Scientist: What is the target, and where does the binder sit?

Colleague: It is invasion protein IalB from Roseobacteraceae, possibly just one domain. The site is a largely hydrophobic patch of strands bordered by acidic loops, and an 86-residue minibinder lays its second helix across it. All structures and binding outcomes here are computational estimates, and none has been measured.

Scientist: Here is the target sequence: MRWLLQAFVIAALPALSTEAAAQQDQGEAAEVILFKCFFDWRCDPNRKCDHAGLDLRIRHNTDTNKAEFLGDHGSPLDTVGVHIGDRSVSFLSYQISGAVDVTTIALMDGEAIHTSHRIKGITMTPEQYLGECIALPSSE

And the starting binder: RKRAPRPRSTTPKGKELDPKLDAVDEIFDVIVEEHAKEAAKVLEAAKEAGASEKEQRKTENRGNFGMVRILTEAAVLKEALREAAQ

Predicted complex (target, then binder):
Amino acid sequence: MRWLLQAFVIAALPALSTEAAAQQDQGEAAEVILFKCFFDWRCDPNRKCDHAGLDLRIRHNTDTNKAEFLGDHGSPLDTVGVHIGDRSVSFLSYQISGAVDVTTIALMDGEAIHTSHRIKGITMTPEQYLGECIALPSSE
Amino acid sequence: RKRAPRPRSTTPKGKELDPKLDAVDEIFDVIVEEHAKEAAKVLEAAKEAGASEKEQRKTENRGNFGMVRILTEAAVLKEALREAAQ
């Protein structure tokens, strides 16, 4: 495992390092970060927010720089673009229909916003979800 | 113990590209290992200072997001190198 999240988690558990090191050496075909995001609030453009649970998972292959939004049971839903800035990483999905989804995660603490731009009928319906993400070194 | 082999291109077409990708991997492996050591030290210091489990989880996650930055920058560079070779 070259990617630090996998090595970081395993290196932080030295009680398992002798056996885990043997197993870690055999499986690193992919350098993957899993993001688990939990959004507790949904807000509309008029700043009205209500409780709306959205759980979102993102898988980022750090060898190829390809990422995917994941659906239930871990199956890929969308391939997304990755943009890294000084203070945040963003995952952008845009559909042939013109709909756009963006997940932006603050690199300091994992605070996150997921924004969806959709047209429902003839009305543009932007939604923002507010929450946080955790980053994990290997997929779960 | 052999580090898990990266799928390296050994084809003649990829000879010049493969060494550049390998060099990126070698450089970032060092940066990655140093960050992992530092993040582990920060987490242990928080534990020794009596930080709550919530504070420890935040500290761990901050370290993980530092790694997200490092690994994503490496990924962007490798992607650019692959595109330049096409």
């Amino acid at each position: 495992m070259r990617w630090l999240l996998q090595a970081f988690v395993i290196a932080a558990l030295p009680a398992l390092s002798t056996e885990a090191a043997a197993q870690q050496d055999q499986g690193e075909a992919a350098e993957v970060i899993l993001f688990k995001c939990f959004f507790d609030w949904r807000c509309d453009p008029n700043r009205k927010c209500d409780h709306a649970g959205l759980d979102l998972r993102i898988r980022h292959n750090t060898d190829t720089n390809k990422a995917e939004f994941l659906g239930d049971h871990g199956s890929p839903l969308d391939t997304v673009g990755v943009h890294i800035g000084d203070r945040s990483v963003s995952f952008l999905s845009y559909q042939i229909s013109g709909a756009v989804d963006v997940t932006t995660i603050a690199l300091m603490d994992g605070e996150a916003i997921h924004t969806s731009h959709r047209i429902k009928g003839i009305t543009m319906t932007p939604e923002q979800y507010l929450g946080e993400c955790i980053a994990l070194p290997s997929s779960e | 113990r052999k580090r898990a082999p990266r799928p390296r291109s050994t084809t003649p077409k990829g000879k010049e590209l493969d060494p550049k990708l390998d060099a990126v991997d070698e450089i970032f492996d060092v940066i990655v290992e140093e960050h992992a050591k530092e993040a582990a030290k920060v987490l242990e210091a928080a534990k020794e200072a009596g930080a709550s489990e919530k504070e420890q989880r935040k500290t761990e996650n901050r370290g993980n997001f530092g790694m997200v930055r490092i690994l994503t920058e490496a990924a962007v560079l490798k992607e650019a190198l692959r595109e330049a070779a096409q």

The first trial makes M67L and V68A in the binder's second helix. What happens?

Colleague: The pair underperforms in silico. L67 reaches target P137, where methionine had no steady contact, and A68 still touches target I33 and F35. Alanine may fill that hydrophobic spot less well than valine, but neither change is isolated.

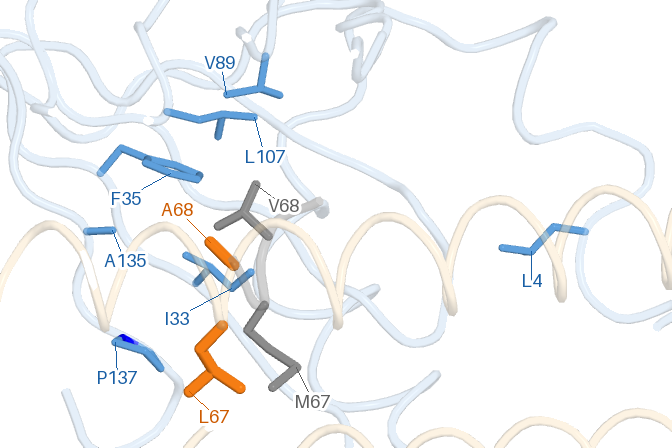
Binder changes V68A and M67L near target I33, F35 and P137, with old side chains gray, new ones orange and target residues blue. These views use one predicted model apiece and draw its polar contacts as dashes; the text goes by what most predictions agree on, which may be fewer bonds.

Scientist: What about T72N, further along that helix?

Colleague: Predicted affinity rises sharply, and this becomes the running best. Threonine touched target H60 and I84, while asparagine keeps only I84. The binder resettles: its F65 reaches target D109, and its R69 trades a hydrogen bond to the backbone of target D86 for one to L107. Binder N61 loses its bond to target C133. The benefit may come from the overall seating.

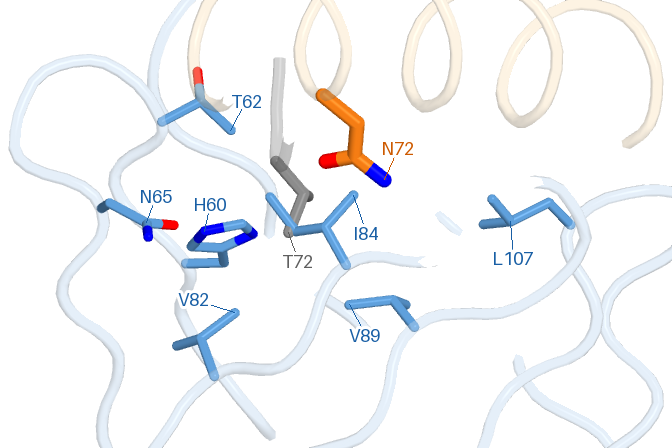
T72N beside target H60, T62 and I84.

Scientist: With N72 carried forward, how does N64T in the same helix fare?

Colleague: It is a large predicted loss. Asparagine hydrogen-bonded to the backbone of target A135 and rested against A135 and P137. Threonine merely touches A135, probably being too short to make the same bond.

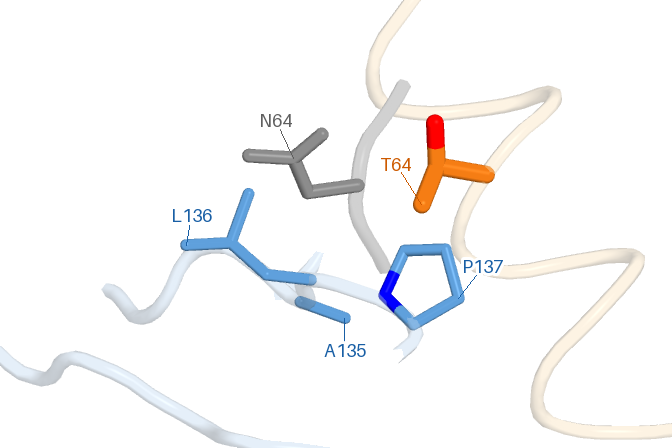
N64T beside target A135, L136 and P137.

Scientist: And N61M with K78D, far apart on that helix?

Colleague: Predicted affinity falls steeply, and the binder cannot be placed reliably. Binder N61 had bonded to the backbone of target A135, and binder K78 had formed salt bridges with target E31 and D63. Methionine lacks the amide and aspartate reverses the charge, so either could be responsible.

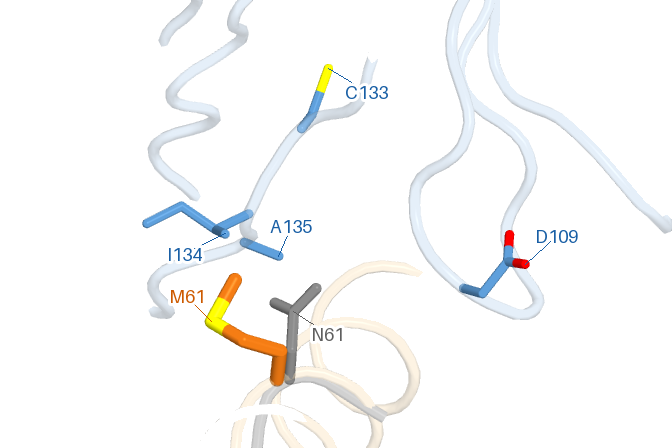
N61M laid onto the earlier pose, near target C133, I134 and A135.

Scientist: What does A51K do, in a binder loop?

Colleague: Predicted affinity is essentially unchanged. Neither side chain makes steady contact with the target, and the change is not kept.

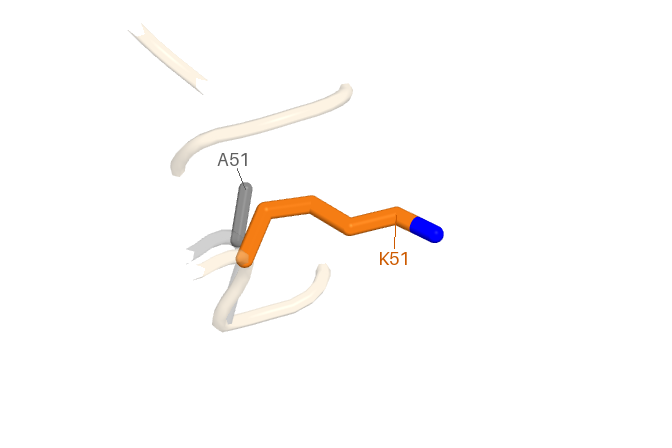
A51K, with no target residue close enough to draw.

Scientist: How about N72G, back in the second helix?

Colleague: It underperforms badly in silico. Glycine hardly reaches target I84, and the binder moves, losing the hydrogen bond from its R69 to target L107 and the contact of its F65 with target D109. New contacts, including a salt bridge from binder R82 to target D63, do not compensate. Glycine's flexibility may also loosen the helix.

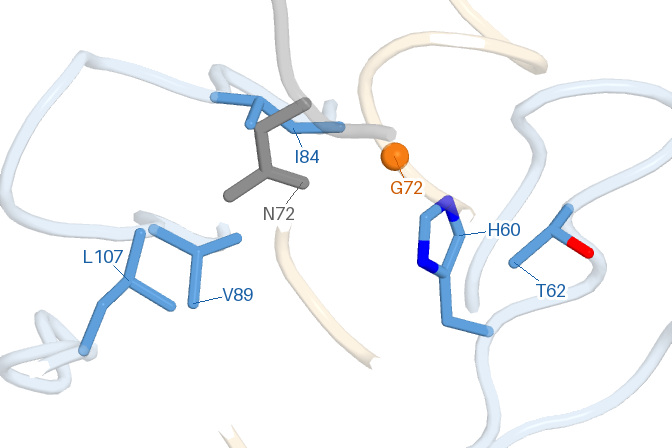
N72G near target H60, I84 and L107.

Scientist: Suppose R6K, in the binder's N-terminal loop, comes with N61I?

Colleague: That is predicted to impair binding severely, leaving no dependable placement. Binder R6 had no steady contact, and lysine preserves its charge. Suspicion therefore falls on isoleucine, whose side chain cannot hydrogen-bond to target A135, though the trial does not separate them.

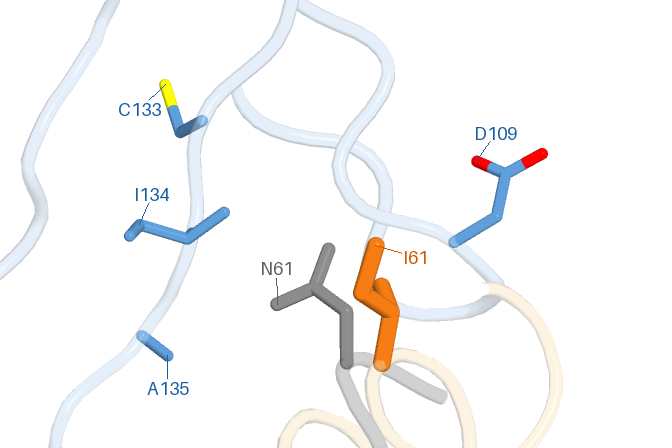
N61I beside target C133, I134 and A135.

Scientist: What of N61M and N64L, a helical turn apart?

Colleague: They bring a large predicted loss, with no convincing bound arrangement. Both asparagines had bonded to the backbone of target A135. Hydrophobic replacements would plausibly cover those polar backbone groups without satisfying them.

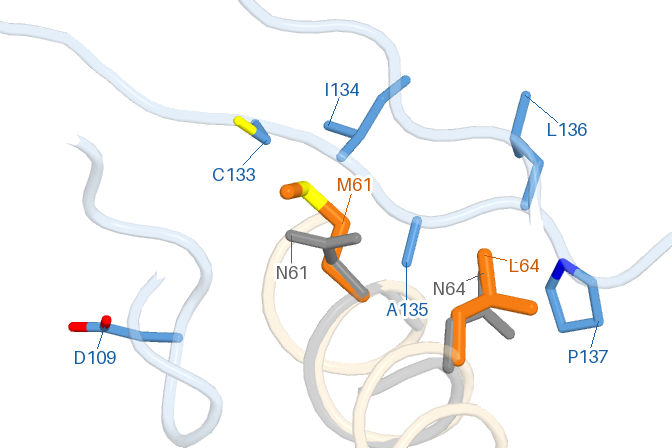
N61M and N64L laid onto the earlier pose, near target C133, A135 and P137.

Scientist: And R82Q, near the end of the second helix?

Colleague: Predicted affinity is much lower. Arginine hydrogen-bonded to the backbone of target D63, whereas glutamine finds no lasting partner. Arginine's length and positive charge probably both suit this acidic loop.

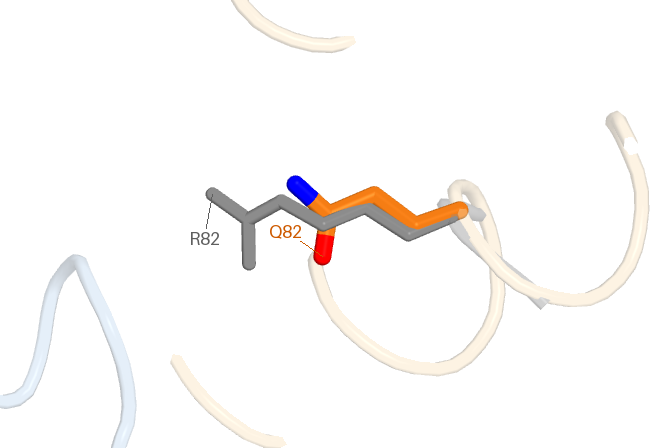
R82Q with the old binder laid onto the new pose and no target residue close enough to draw.

Scientist: What about R1K at the N-terminus with L71Y in the second helix?

Colleague: They perform about the same in silico and are not kept. Tyrosine gives up leucine's contact with target I33, retains T62 and adds A30 and E31, perhaps an even exchange. Binder K1 only grazes target D25, and binder N61 regains its bond to target C133.

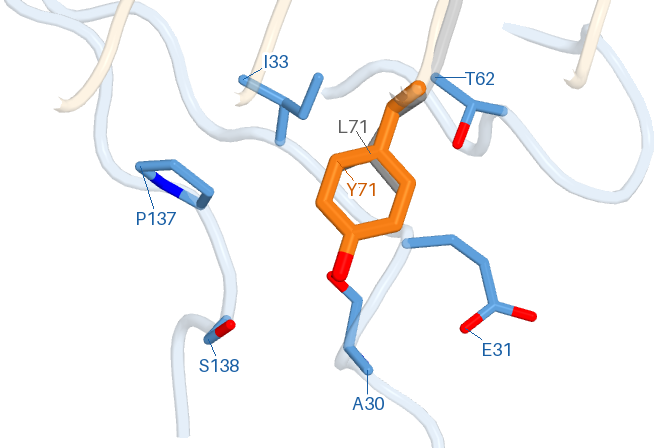
L71Y among target A30, E31, I33 and T62.

Scientist: How do N61Y and N64M fare together?

Colleague: Predicted affinity falls a long way, and the binder's position becomes uncertain. The amides that bonded to target A135 are gone. Tyrosine can form hydrogen bonds, but its hydroxyl probably sits too far out to substitute.

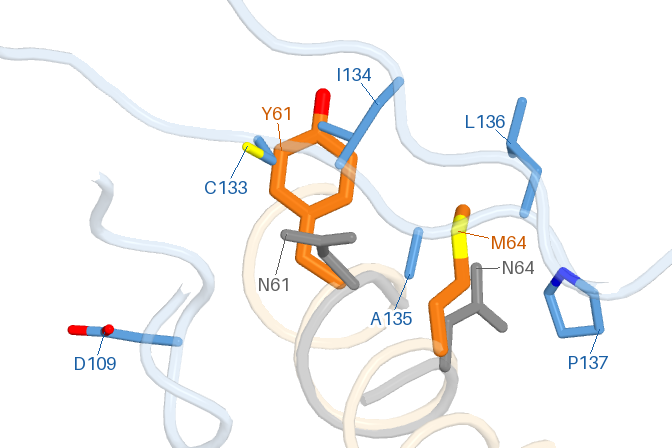
N61Y and N64M laid onto the earlier pose, near target I134, A135 and P137.

Scientist: And P5E, in the N-terminal loop, with N72G?

Colleague: The predicted loss is large. Binder position 5 has no steady contact either way. G72 again scarcely meets target I84, and binder R69 again loses its bond to target L107. Since glycine alone also fared badly, it is probably sufficient explanation.

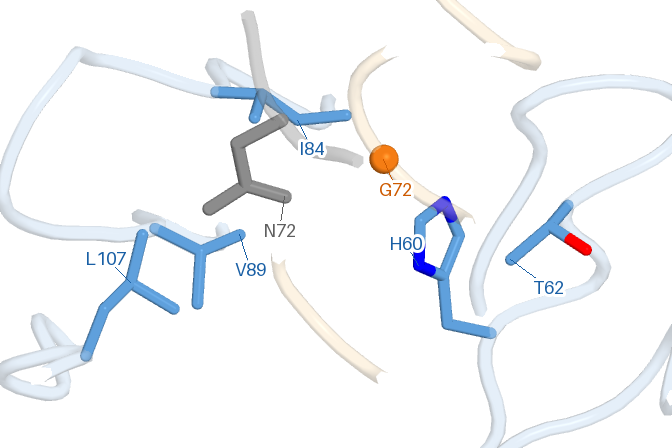
N72G near target T62, I84 and L107.

Scientist: What happens with V30P in the first helix and F65M in the second?

Colleague: The pair outperforms the running best in silico and replaces it. Methionine occupies phenylalanine's pocket, among target F35, I105, L107, G110 and C133 through A135, dropping only D109. Binder N61 recovers its hydrogen bond to the backbone of target C133, and binder V68 reaches target L107. A flexible side chain may let the helix settle better. Position 30 has no steady contact, but proline could reshape the first helix, so the credit belongs to the pair.

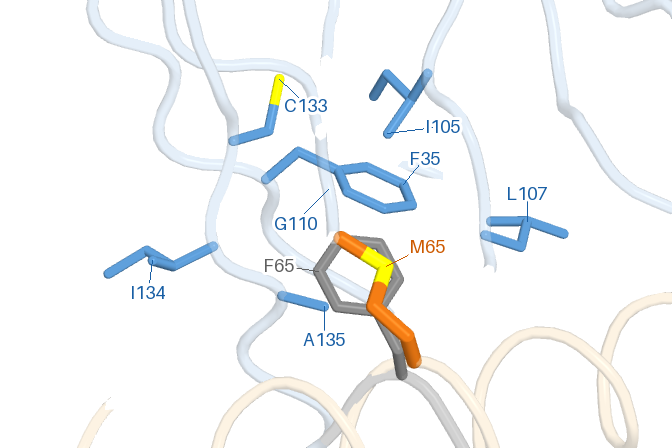
F65M among target F35, I105, L107 and C133.

Scientist: Building on P30, M65 and N72, what do P5T and N64K do?

Colleague: They are predicted to impair binding. Binder position 5 still has no steady partner. Lysine touches target A135 but loses the backbone hydrogen bond and the contact with target P137, which is the likelier cause. A new salt bridge from binder R6 to target D63 does not make up for it.

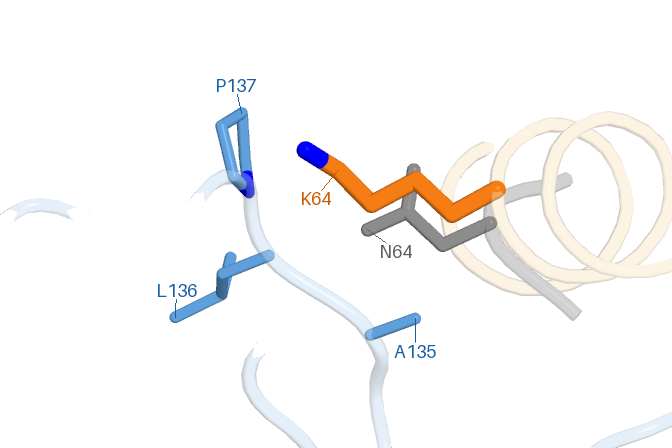
N64K beside target A135, L136 and P137.

Scientist: And K2H in the N-terminal loop with L71A?

Colleague: Predicted affinity is lower. Binder position 2 engages nothing steadily in either form. Alanine keeps target T62 but loses I33, while binder N64 and M67 let go of target P137. Tyrosine also lost I33 but found other partners, which may explain why it was tolerated.

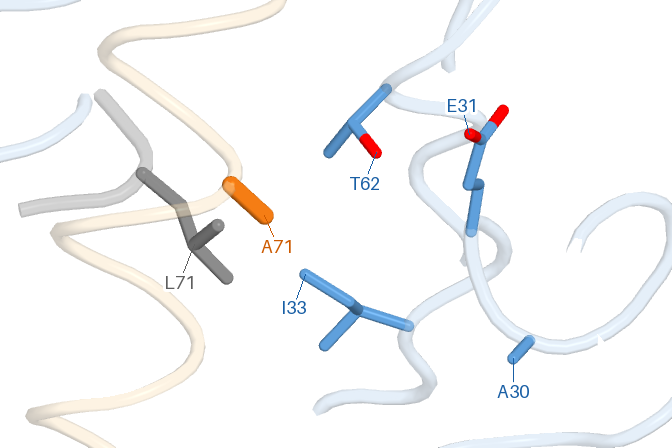
L71A near target I33 and T62.

Scientist: What about N64Y by itself?

Colleague: It underperforms heavily in silico, with no trustworthy placement. The bulky ring probably cannot fit where asparagine met target A135 and P137, or reproduce its backbone bond.

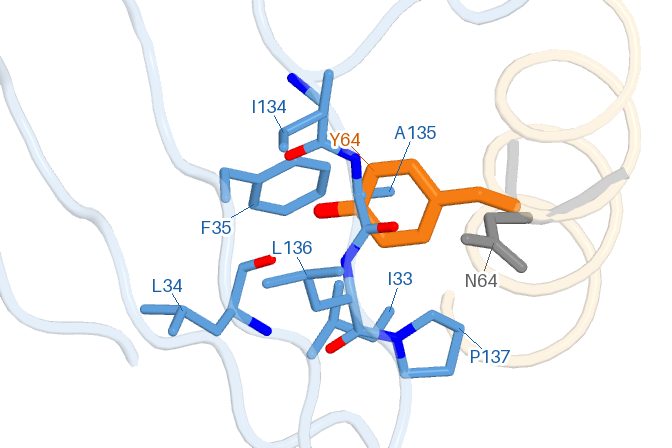
N64Y laid onto the earlier pose, near target F35, A135 and P137.

Scientist: How does A4K in the N-terminal loop do?

Colleague: Predicted affinity holds about level, so it is not kept. Unlike alanine, lysine lies against target G27 and E28, and binder R6 pairs with target D63. Such contacts from a flexible loop may be too exposed to add much.

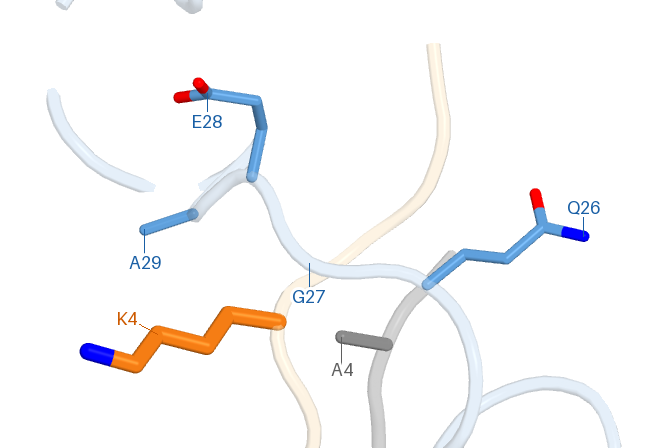
A4K near target G27 and E28, with the old binder laid onto the new pose.

Scientist: And D25K with E33F, both in the binder's first helix?

Colleague: Together they give a predicted loss. Binder D25 sat near the like charges of target E31 and D63, and lysine only brushes target G27, E28 and E31. Binder F33 gains a contact with target Q26. Relieving repulsion looks helpful, so the contacts do not explain this result.

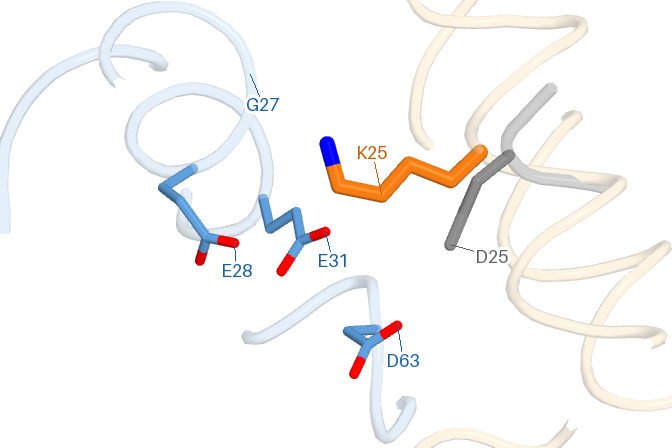
Binder D25K near target E28, E31 and D63.

Scientist: What about R1I and K2Y at the N-terminus?

Colleague: The outcome is neutral in silico, and neither is kept. Both positions previously lacked steady contacts. Now I1 touches target A30, while Y2 lies against target G27 and E28 and forms a backbone-to-backbone hydrogen bond with A30. Again, extra contact with this loop brings no evident benefit.

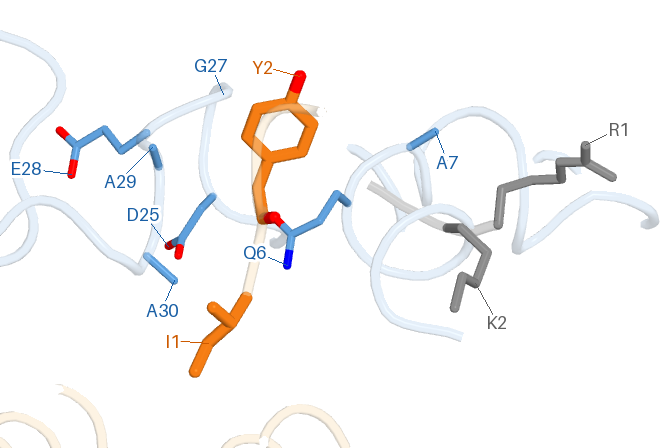
K2Y and R1I near target G27, E28 and A30, with the old binder laid onto the new pose.

Scientist: Which design is best overall?

Colleague: The one carrying V30P, F65M and T72N. Its predicted affinity is far higher than the starting binder's, and its interface is modelled with confidence.

Its sequence is: RKRAPRPRSTTPKGKELDPKLDAVDEIFDPIVEEHAKEAAKVLEAAKEAGASEKEQRKTENRGNMGMVRILNEAAVLKEALREAAQ

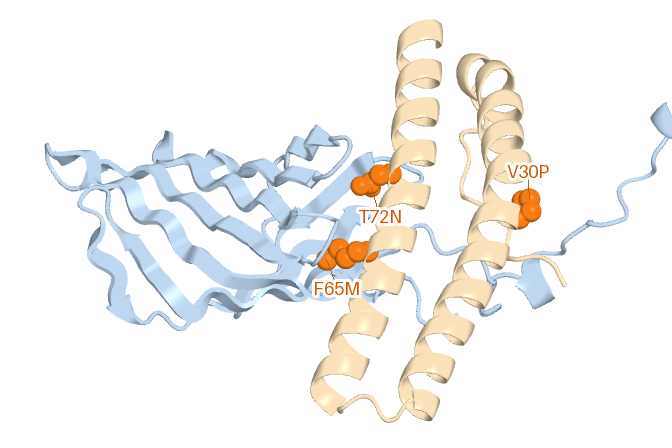
The final complex, with the target pale blue, the binder pale orange and the side chains from V30P, F65M and T72N as orange spheres.

Scientist: So what does this target want from a binder?

Colleague: The predictions favor a helix with a hydrophobic middle and polar anchors at both ends. At one end, binder N61 and N64 hydrogen-bond to the target backbone around A135. Every replacement tried underperforms in silico, although N61 is never changed alone.

In the middle, the favored design has methionine at binder position 65, introduced alongside P30, against target F35, I105 and L107. Binder V68 and L71 cover target I33, and tyrosine appears tolerable at 71. At 72, beside target I84, asparagine is favored over threonine or glycine. The hydrogen bond from binder R69 that first accompanied it is absent from the final model, so that bond may not be the reason.

At the other end, the predictions favor long, positive side chains, binder K78 and R82, facing target D63, with the clearer evidence for R82. They argue against replacing the anchoring asparagines, putting glycine at 72 and, more tentatively, shrinking 68 or 71 to alanine. Extra contacts from the N-terminal loop offer no clear predicted gain.